User: The target is GTP cyclohydrolase 1 feedback regulatory protein from Xenopus tropicalis: MPYVLISTQIRMETGPTIVGDEFSDTQLMAQLEADKRTVLGNNFSEYCVNEPPRVTLNKLEKLGYRVVSMTGVGQTLVWCLHKE

The starting antibody Fv, numbered sequentially along each chain, is: VH: QVQLVQSGAEVKKPGASVKVSCKASGYTSTSGNMNWMRQAPGQGLEWMGWIYPGGGVTTYADKFQGRVTFTLDTSISTAYMELSRLRSDDTAVYYCARRDPGSYYYYLLYWGQGTLVTVSS VL: DVVMTQSPLSLPVTLGQPASISCRSSQSLFEFDGIYDLHWYLQKPGQSPQLLIYLASNRASGVPDRFSGSGSGTDFTLKISRVEAEDVGVYYCMQALLLLPTFGQGTKLEIK

Computed backbone of the complex, before any changes:
């Protein structure tokens, strides 16, 4: 509920940035104007935005989120954010 | 070229409802929120809310909460705004609008032509 | 809610002369990296609004270069270097921080 994950492949300049999945808060997805896409070879949908993660992080900050952790997995960078 | 084409003018009596349509062409209806504004005669623009195409989530301005409903029919790329329990001060031109889909930021680029709704006895 | 205040509300101008419209917001419209969420629209008589300036200073496609926008923080200005007859209408500033748009009251530009 209070945690949000965003991620990108190592393309910090352009995106896209993944901002959600099928279980994400759809009000937040609406506030980010995320596109819902089905990932090929997967029964799972993702929400993504065509913007670099810096832009998405700044939008989330204005919505009251702050970054609590960041990590890399393979070629994916992941930020964990919290609101409250 | 993106176009938003709205339904024609309507005349309604107080207490009735009105449903205005906004058909998008030149792109799919799965991109960006559809915003609704109104403009009473001689007055400025007033934001009513938006509907998000990814699941139909809505946000309504406080003034309209409880009287307005936004819907989408993605099969025909058409958004709808329904306003109930009409009063004479709901007489206005109603606009749909969308942001620039090529921008990170939320300025409204595409506007419908407007729909005059007249509420009179 | 972010309140947008325009001045003047009525602007009679002699054809060929410059015009200037002010917009003030109740809070900073700063986005990031010098970007401000302040936009200008023109509504010509009998028409829907059309975008003139986005992000404080960028002209929309097809907008003549006699239109320019400037400002920062809470204070913004739209300038027309030489007013033409086609510039008649009502000018609105708008912000959309957090996807909650608000508009200024409008400035009606008329030719004397």
């Amino acid at each position: 509920m209070p945690y949000v994950l965003i991620s990108t492949q190592i393309r910090m300049e352009t995106g896209p940035t993944i901002v959600g999945d099928e279980f994400s808060d759809t009000q937040l997805m609406a506030q980010l104007e995320a596109d819902k896409r089905t990932v090929l070879g997967n029964n799972f949908s993702e929400y993504c935005v065509n913007e670099p993660p810096r832009v998405t992080l700044n939008k989330l900050e204005k919505l009251g989120y702050r970054v609590v952790s960041m990590t890399g997995v393979g070629q994916t960078l992941v930020w964990c954010l919290h609101k409250e | 070229q993106v176009q938003l084409v709205q339904s024609g003018a309507e005349v309604k009596k107080p207490g009735a409802s009105v449903k205005v349509s906004c058909k998008a062409s030149g792109y799919t209806s799965t991109s960006g929120n559809m915003n609704w504004m109104r403009q009473a005669p001689g007055q400025g623009l007033e934001w009513m809310g938006w509907i998000y195409p990814g699941g139909g989530v809505t946000t309504y301005a406080d003034k309209f909460q409880g009287r307005v409903t936004f819907t989408l029919d993605t099969s025909i790329s058409t958004a709808y705004m329904e306003l109930s329990r009409l009063r004479s001060d709901d007489t206005a031109v109603y606009y749909c609008a969308r942001r620039d889909p090529g921008s990170y930021y939320y300025y409204l680029l595409y506007w419908g032509q407007g729909t005059l709704v007249t509420v009179s006895s | 809610d972010v309140v947008m205040t325009q001045s003047p509300l009525s602007l009679p101008v002699t054809l060929g002369q410059p015009a200037s419209i002010s917009c003030r917001s109740s809070q900073s419209l700063f986005e990031f990296d010098g970007i401000y969420d302040l936009h200008w629209y023109l509504q010509k008589p009998g028409q829907s609004p059309q975008l003139l300036i986005y992000l404080a200073s960028n002209r929309a496609s097809g907008v003549p270069d006699r239109f320019s926008g400037s400002g920062s923080g809470t204070d913004f200005t739209l300038k027309i270097s030489r007013v033409e007859a086609e510039d008649v209408g009502v000018y609105y500033c708008m912000q959309a921080l957090l996807l909650l748009p608000t508009f200024g009251q409008g400035t009606k530009l008329e030719i004397k």

Reply: All structures and effects on binding here are a prediction model's presumably reasonable guesses, not measurements.

User: What does heavy-chain N33H do?

Reply: It is predicted to diminish binding. Like asparagine, histidine hydrogen-bonds to target Ala30 and Glu33. The cost may lie in contacts lost elsewhere, including heavy-chain Tyr104's backbone hydrogen bond to target Lys59.

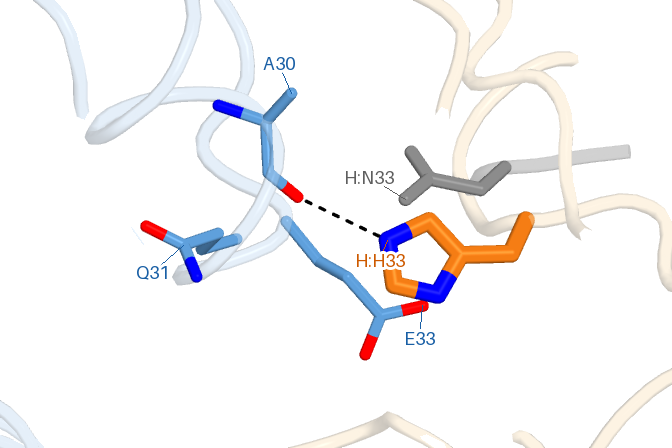
Heavy-chain N33H, old side chain gray and new orange, with target Ala30, Gln31 and Glu33 in blue. Throughout, dashed lines are the polar contacts of just the one model drawn; a bond that most other predictions lack is treated as absent in the text.

User: And heavy-chain G32R?

Reply: This variant is predicted to boost binding and becomes the working design. Glycine only grazes target Glu33, whereas arginine rests against it, perhaps helped by their opposite charges. Heavy-chain Ser31 also gains contact with target Asp35.

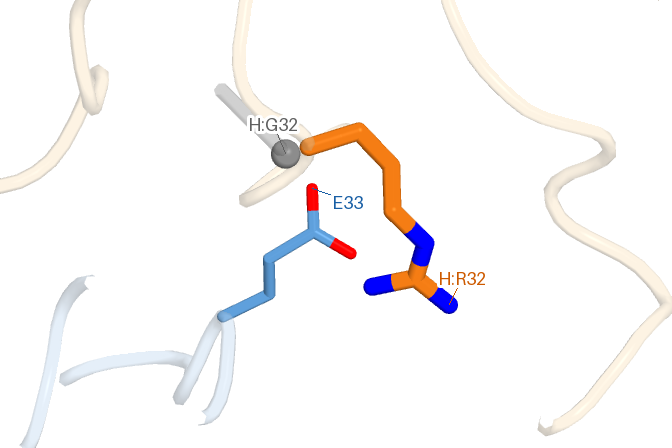
Heavy-chain G32R beside target Glu33.

User: What about heavy-chain W50I?

Reply: It is predicted to diminish binding sharply. Tryptophan lies against target Ala30, while the isoleucine variant cannot be placed reliably. The broad ring may provide support that a smaller, branched side chain cannot.

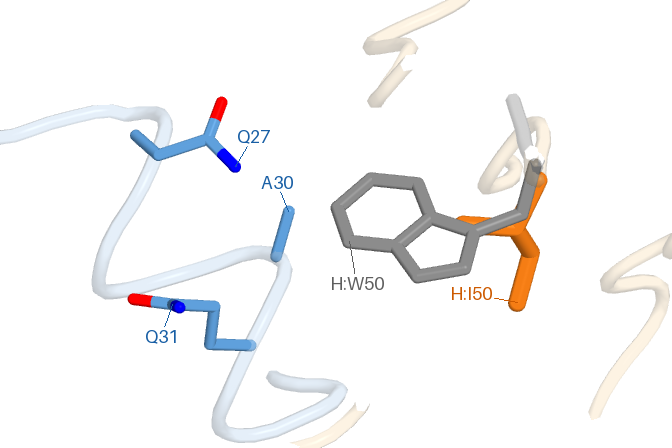
Heavy-chain W50I with target Gln27, Ala30 and Gln31.

User: How does heavy-chain S31R fare?

Reply: Predicted binding is greatly diminished. Serine hydrogen-bonds to the backbone of target Glu33 and contacts Asp35. Arginine scarcely reaches either, suggesting that fit matters more here than complementary charge.

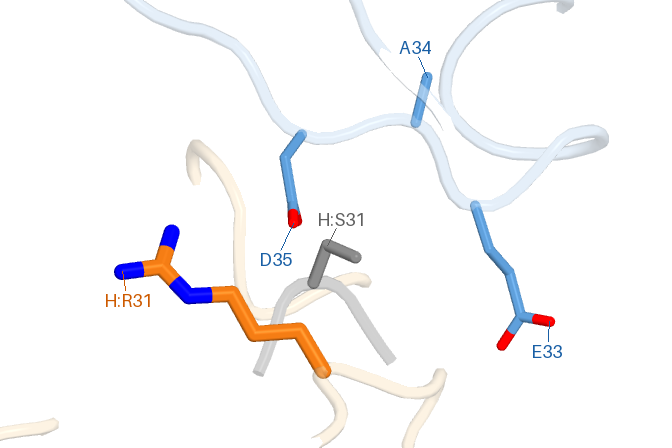
Heavy-chain S31R with target Glu33, Ala34 and Asp35.

User: What happens with light-chain L99H?

Reply: It probably diminishes predicted binding, so leucine stays. Leucine's contacts with target Gln31 and Glu33 give way to a hydrogen bond to that glutamine's backbone, and light-chain Glu31 loses its salt bridge to target Lys62.

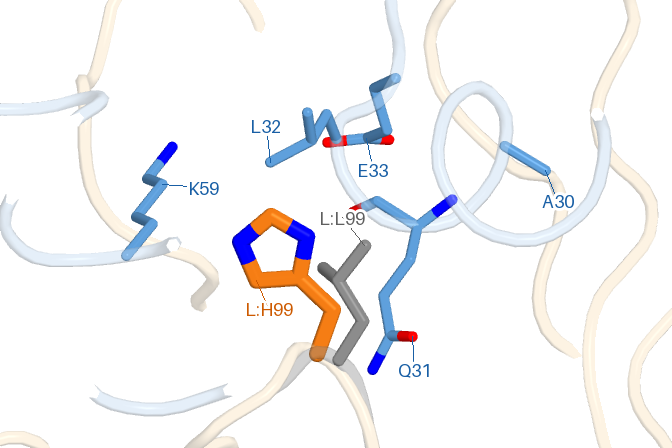
Light-chain L99H with target Gln31, Glu33 and Lys59.

User: And heavy-chain Y104R with light-chain F30E?

Reply: Together they are predicted to diminish binding. Tyrosine lies along target Glu51, Pro52 and Val55; arginine keeps only Val55 and approaches target Arg54, which may repel it. Light-chain Glu30 makes a backbone hydrogen bond to target Lys62, which phenylalanine only brushes, but light-chain Glu31 loses its salt bridge. Neither mutation can be blamed alone.

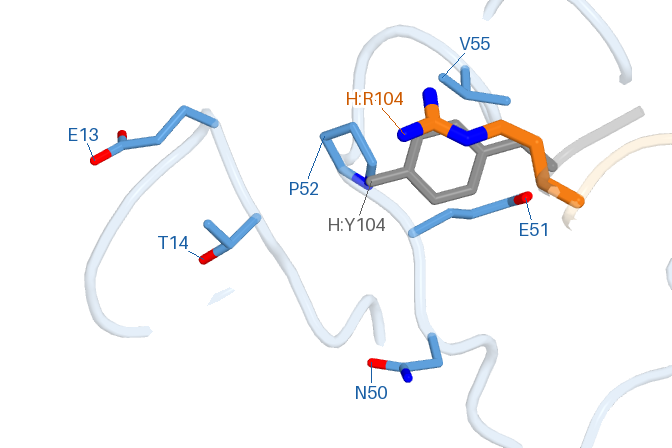
Heavy-chain Y104R with target Glu51, Pro52 and Val55.

User: What does light-chain L99N do?

Reply: Predicted binding is about the same, and leucine stays. Asparagine trades leucine's contacts for a hydrogen bond to target Gln31's backbone, and the salt bridge to target Lys62 again disappears. The contacts do not explain why it fares differently from histidine.

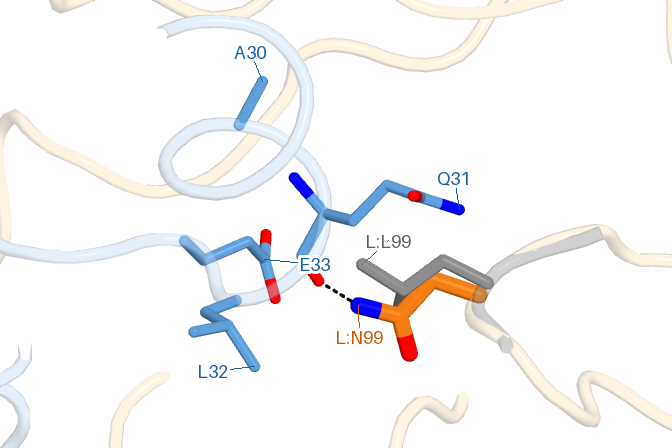
Light-chain L99N with target Ala30, Gln31 and Glu33.

User: How about heavy-chain S31L?

Reply: This mutation is predicted to diminish binding severely, leaving no dependable model of the complex. Leucine's side chain cannot hydrogen-bond, so losing serine's link to target Glu33's backbone is a plausible cause, as with arginine.

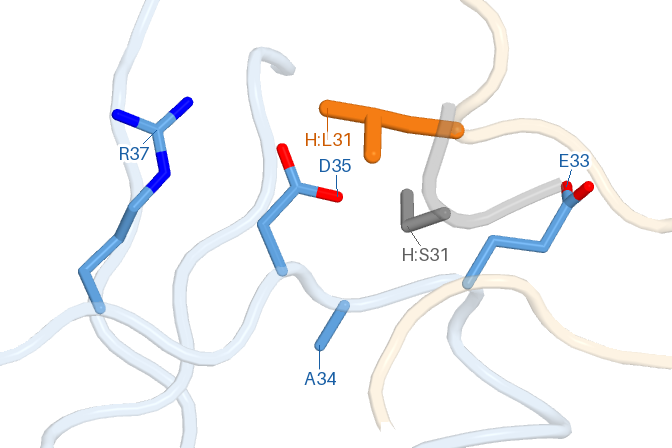
Heavy-chain S31L with target Glu33, Asp35 and Arg37.

User: What about heavy-chain W50Y and T58N with light-chain F32T?

Reply: The combination greatly diminishes predicted binding, and its placement is uncertain. Beforehand, heavy-chain Trp50 meets target Ala30, heavy-chain Thr58 skims target Gln27, and light-chain Phe32 skims target Arg54 and Asn58. Given W50I, losing tryptophan is a suspect, though this variant does not isolate it.

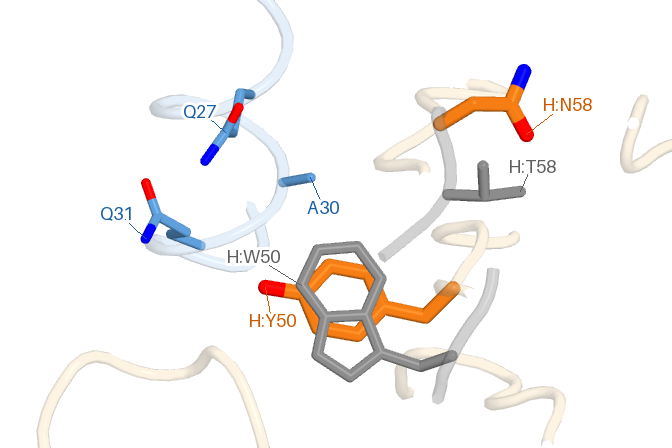
Heavy-chain W50Y and T58N with target Gln27, Ala30 and Gln31.

User: And heavy-chain R32S with light-chain E31D?

Reply: The pair is predicted to boost binding slightly, and both enter the working design. Aspartate preserves the salt bridge to target Lys62, while serine gives up most of arginine's contact with target Glu33. Light-chain Leu99 gains target Leu63, but heavy-chain Trp50 and Val57 lose target Ala30. These mixed changes offer no clear explanation.

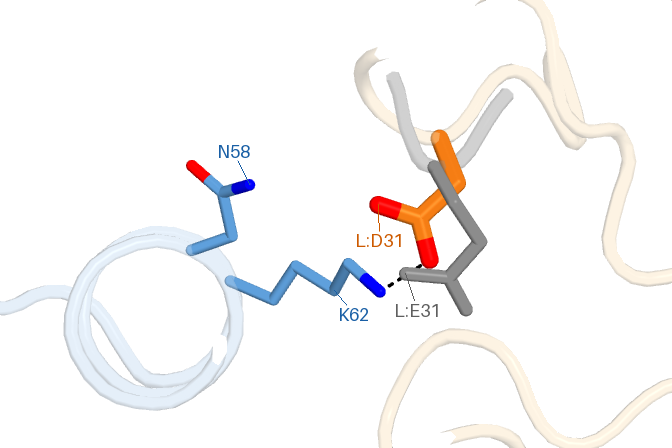
Light-chain E31D with target Asn58 and Lys62.

User: What does heavy-chain Y106K change?

Reply: Predicted binding holds level, so tyrosine stays. Lysine lies against target Glu33, which tyrosine only grazes, and hydrogen-bonds to target Gln31's backbone. Losing light-chain Asp31's salt bridge may offset these gains.

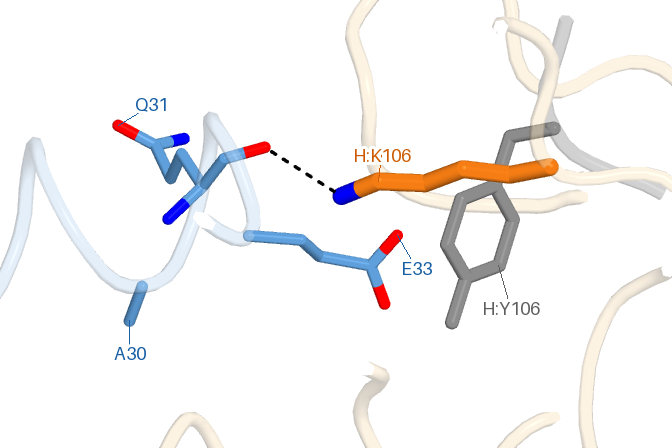
Heavy-chain Y106K with target Ala30, Gln31 and Glu33.

User: And heavy-chain G102S?

Reply: It leaves predicted binding essentially unchanged and is not kept. Neither glycine nor serine makes a lasting contact with the target, which may explain the indifference.

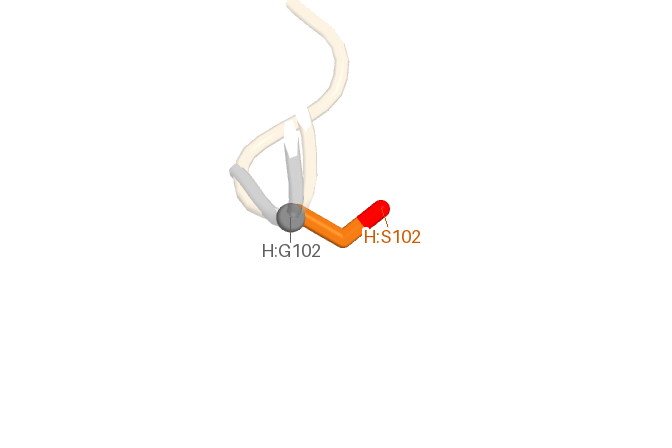
Heavy-chain G102S, with no target residue near enough to draw.

User: How does light-chain D31Q fare?

Reply: Binding is predicted to stay similar, so aspartate remains. Neutral glutamine gives up the salt bridge to target Lys62, and light-chain Asp33 loses its own to target Arg54. New contacts from heavy-chain Arg99 and Tyr106 to target Glu33 may compensate.

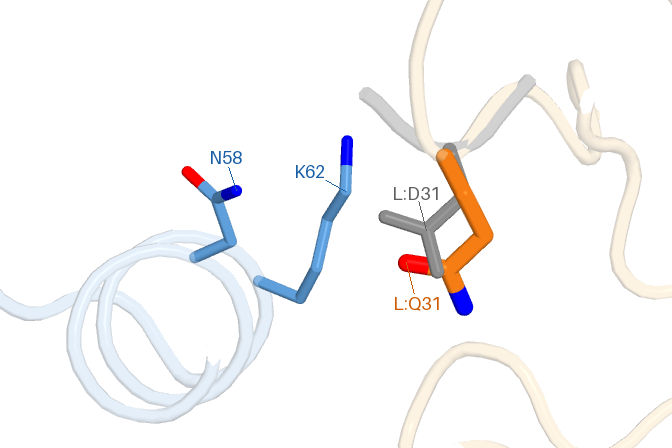
Light-chain D31Q with target Asn58 and Lys62.

User: What about heavy-chain S31H and S32Y with light-chain D31E?

Reply: They are predicted to boost binding slightly, and all join the working design. Histidine keeps serine's contact with target Asp35 but lacks its hydrogen bond to target Glu33, while tyrosine makes fuller contact with that glutamate. Light-chain Glu31 loses aspartate's salt bridge, and heavy-chain Trp50 and Val57 regain target Ala30. Closer packing may outweigh the lost bonds, but no single mutation earns the credit.

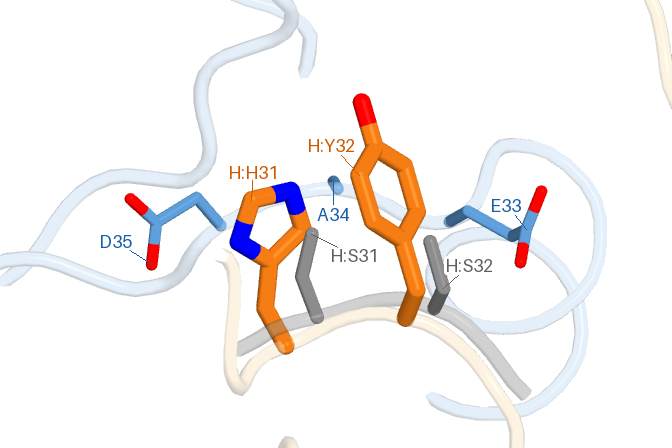
Heavy-chain S31H and S32Y with target Glu33, Ala34 and Asp35.

User: And heavy-chain N33L and G54S with light-chain E31L?

Reply: This variant is predicted to diminish binding steeply, and no trustworthy bound arrangement emerges. Beforehand, heavy-chain Asn33 nestles against target Glu33 with a backbone hydrogen bond, while the other two positions merely brush target Tyr47 and Lys62. Nonpolar leucine may suit that glutamate poorly, but the effects cannot be separated.

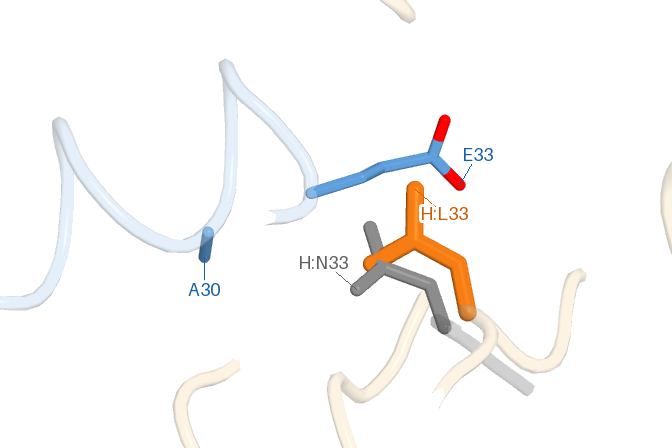
Heavy-chain N33L with target Ala30 and Glu33.

User: What does heavy-chain G54Y do?

Reply: It is predicted to boost binding and joins the working design. Glycine hardly reaches target Tyr47, whereas tyrosine lies against target Asp35, Lys36 and Tyr47 and hydrogen-bonds to Asp35. Its ring seems to fill unused space. Heavy-chain His31 also gains a hydrogen bond to target Glu33's backbone.

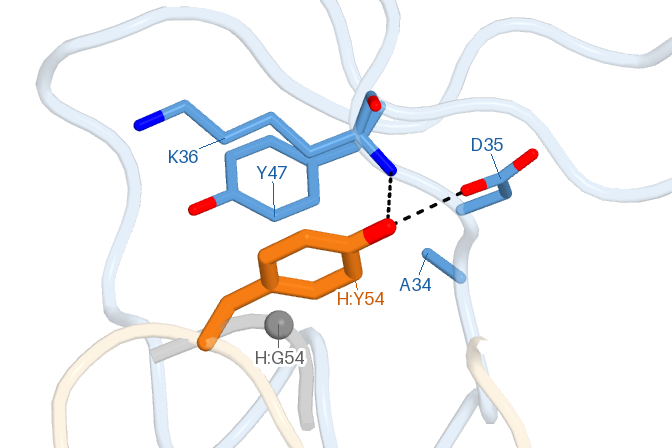
Heavy-chain G54Y with target Asp35, Lys36 and Tyr47.

User: Which design is best overall?

Reply: The one carrying heavy-chain S31H, G32Y and G54Y, with the light chain back at its starting sequence. It is predicted to bind far better than the start, with moderate confidence in the interface: VH: QVQLVQSGAEVKKPGASVKVSCKASGYTSTHYNMNWMRQAPGQGLEWMGWIYPYGGVTTYADKFQGRVTFTLDTSISTAYMELSRLRSDDTAVYYCARRDPGSYYYYLLYWGQGTLVTVSS VL: DVVMTQSPLSLPVTLGQPASISCRSSQSLFEFDGIYDLHWYLQKPGQSPQLLIYLASNRASGVPDRFSGSGSGTDFTLKISRVEAEDVGVYYCMQALLLLPTFGQGTKLEIK

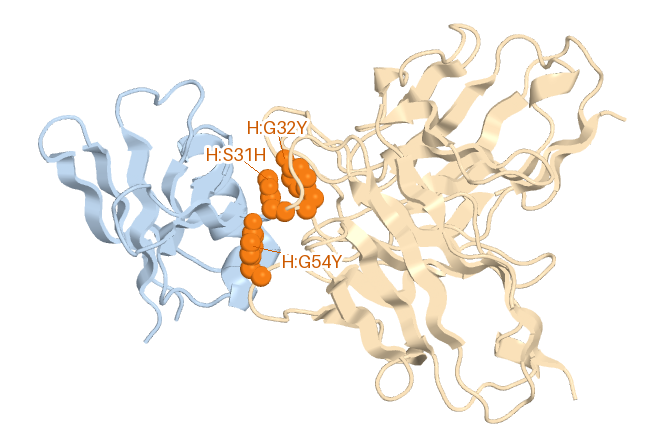
The final complex, target pale blue and binder pale orange, with side chains that differ from the start as orange spheres.

User: What does this target want from a binder?

Reply: The predictions favor aromatic and hydrogen-bonding side chains around target Ala30 and the Glu33 to Lys36 stretch. Heavy-chain His31, Tyr32, Trp50, Tyr52 and Tyr54 cover this patch, and heavy-chain Arg99 pairs with target Glu33. Among the retained mutations, only G54Y shows its benefit alone.

Elsewhere, heavy-chain Tyr104 covers target Glu51, Pro52 and Val55, light-chain Leu98 supplies nonpolar contact with target Lys62 and Leu63, and acidic light-chain Asp33 pairs with target Arg54. The salt bridge to target Lys62 appears dispensable.

The predictions argue against replacing heavy-chain Trp50 or Asn33, against arginine or leucine at heavy-chain position 31 and, less certainly, against positive charge near target Arg54. They reward a new hydrogen bond only inconsistently, apparently depending on which existing contacts survive.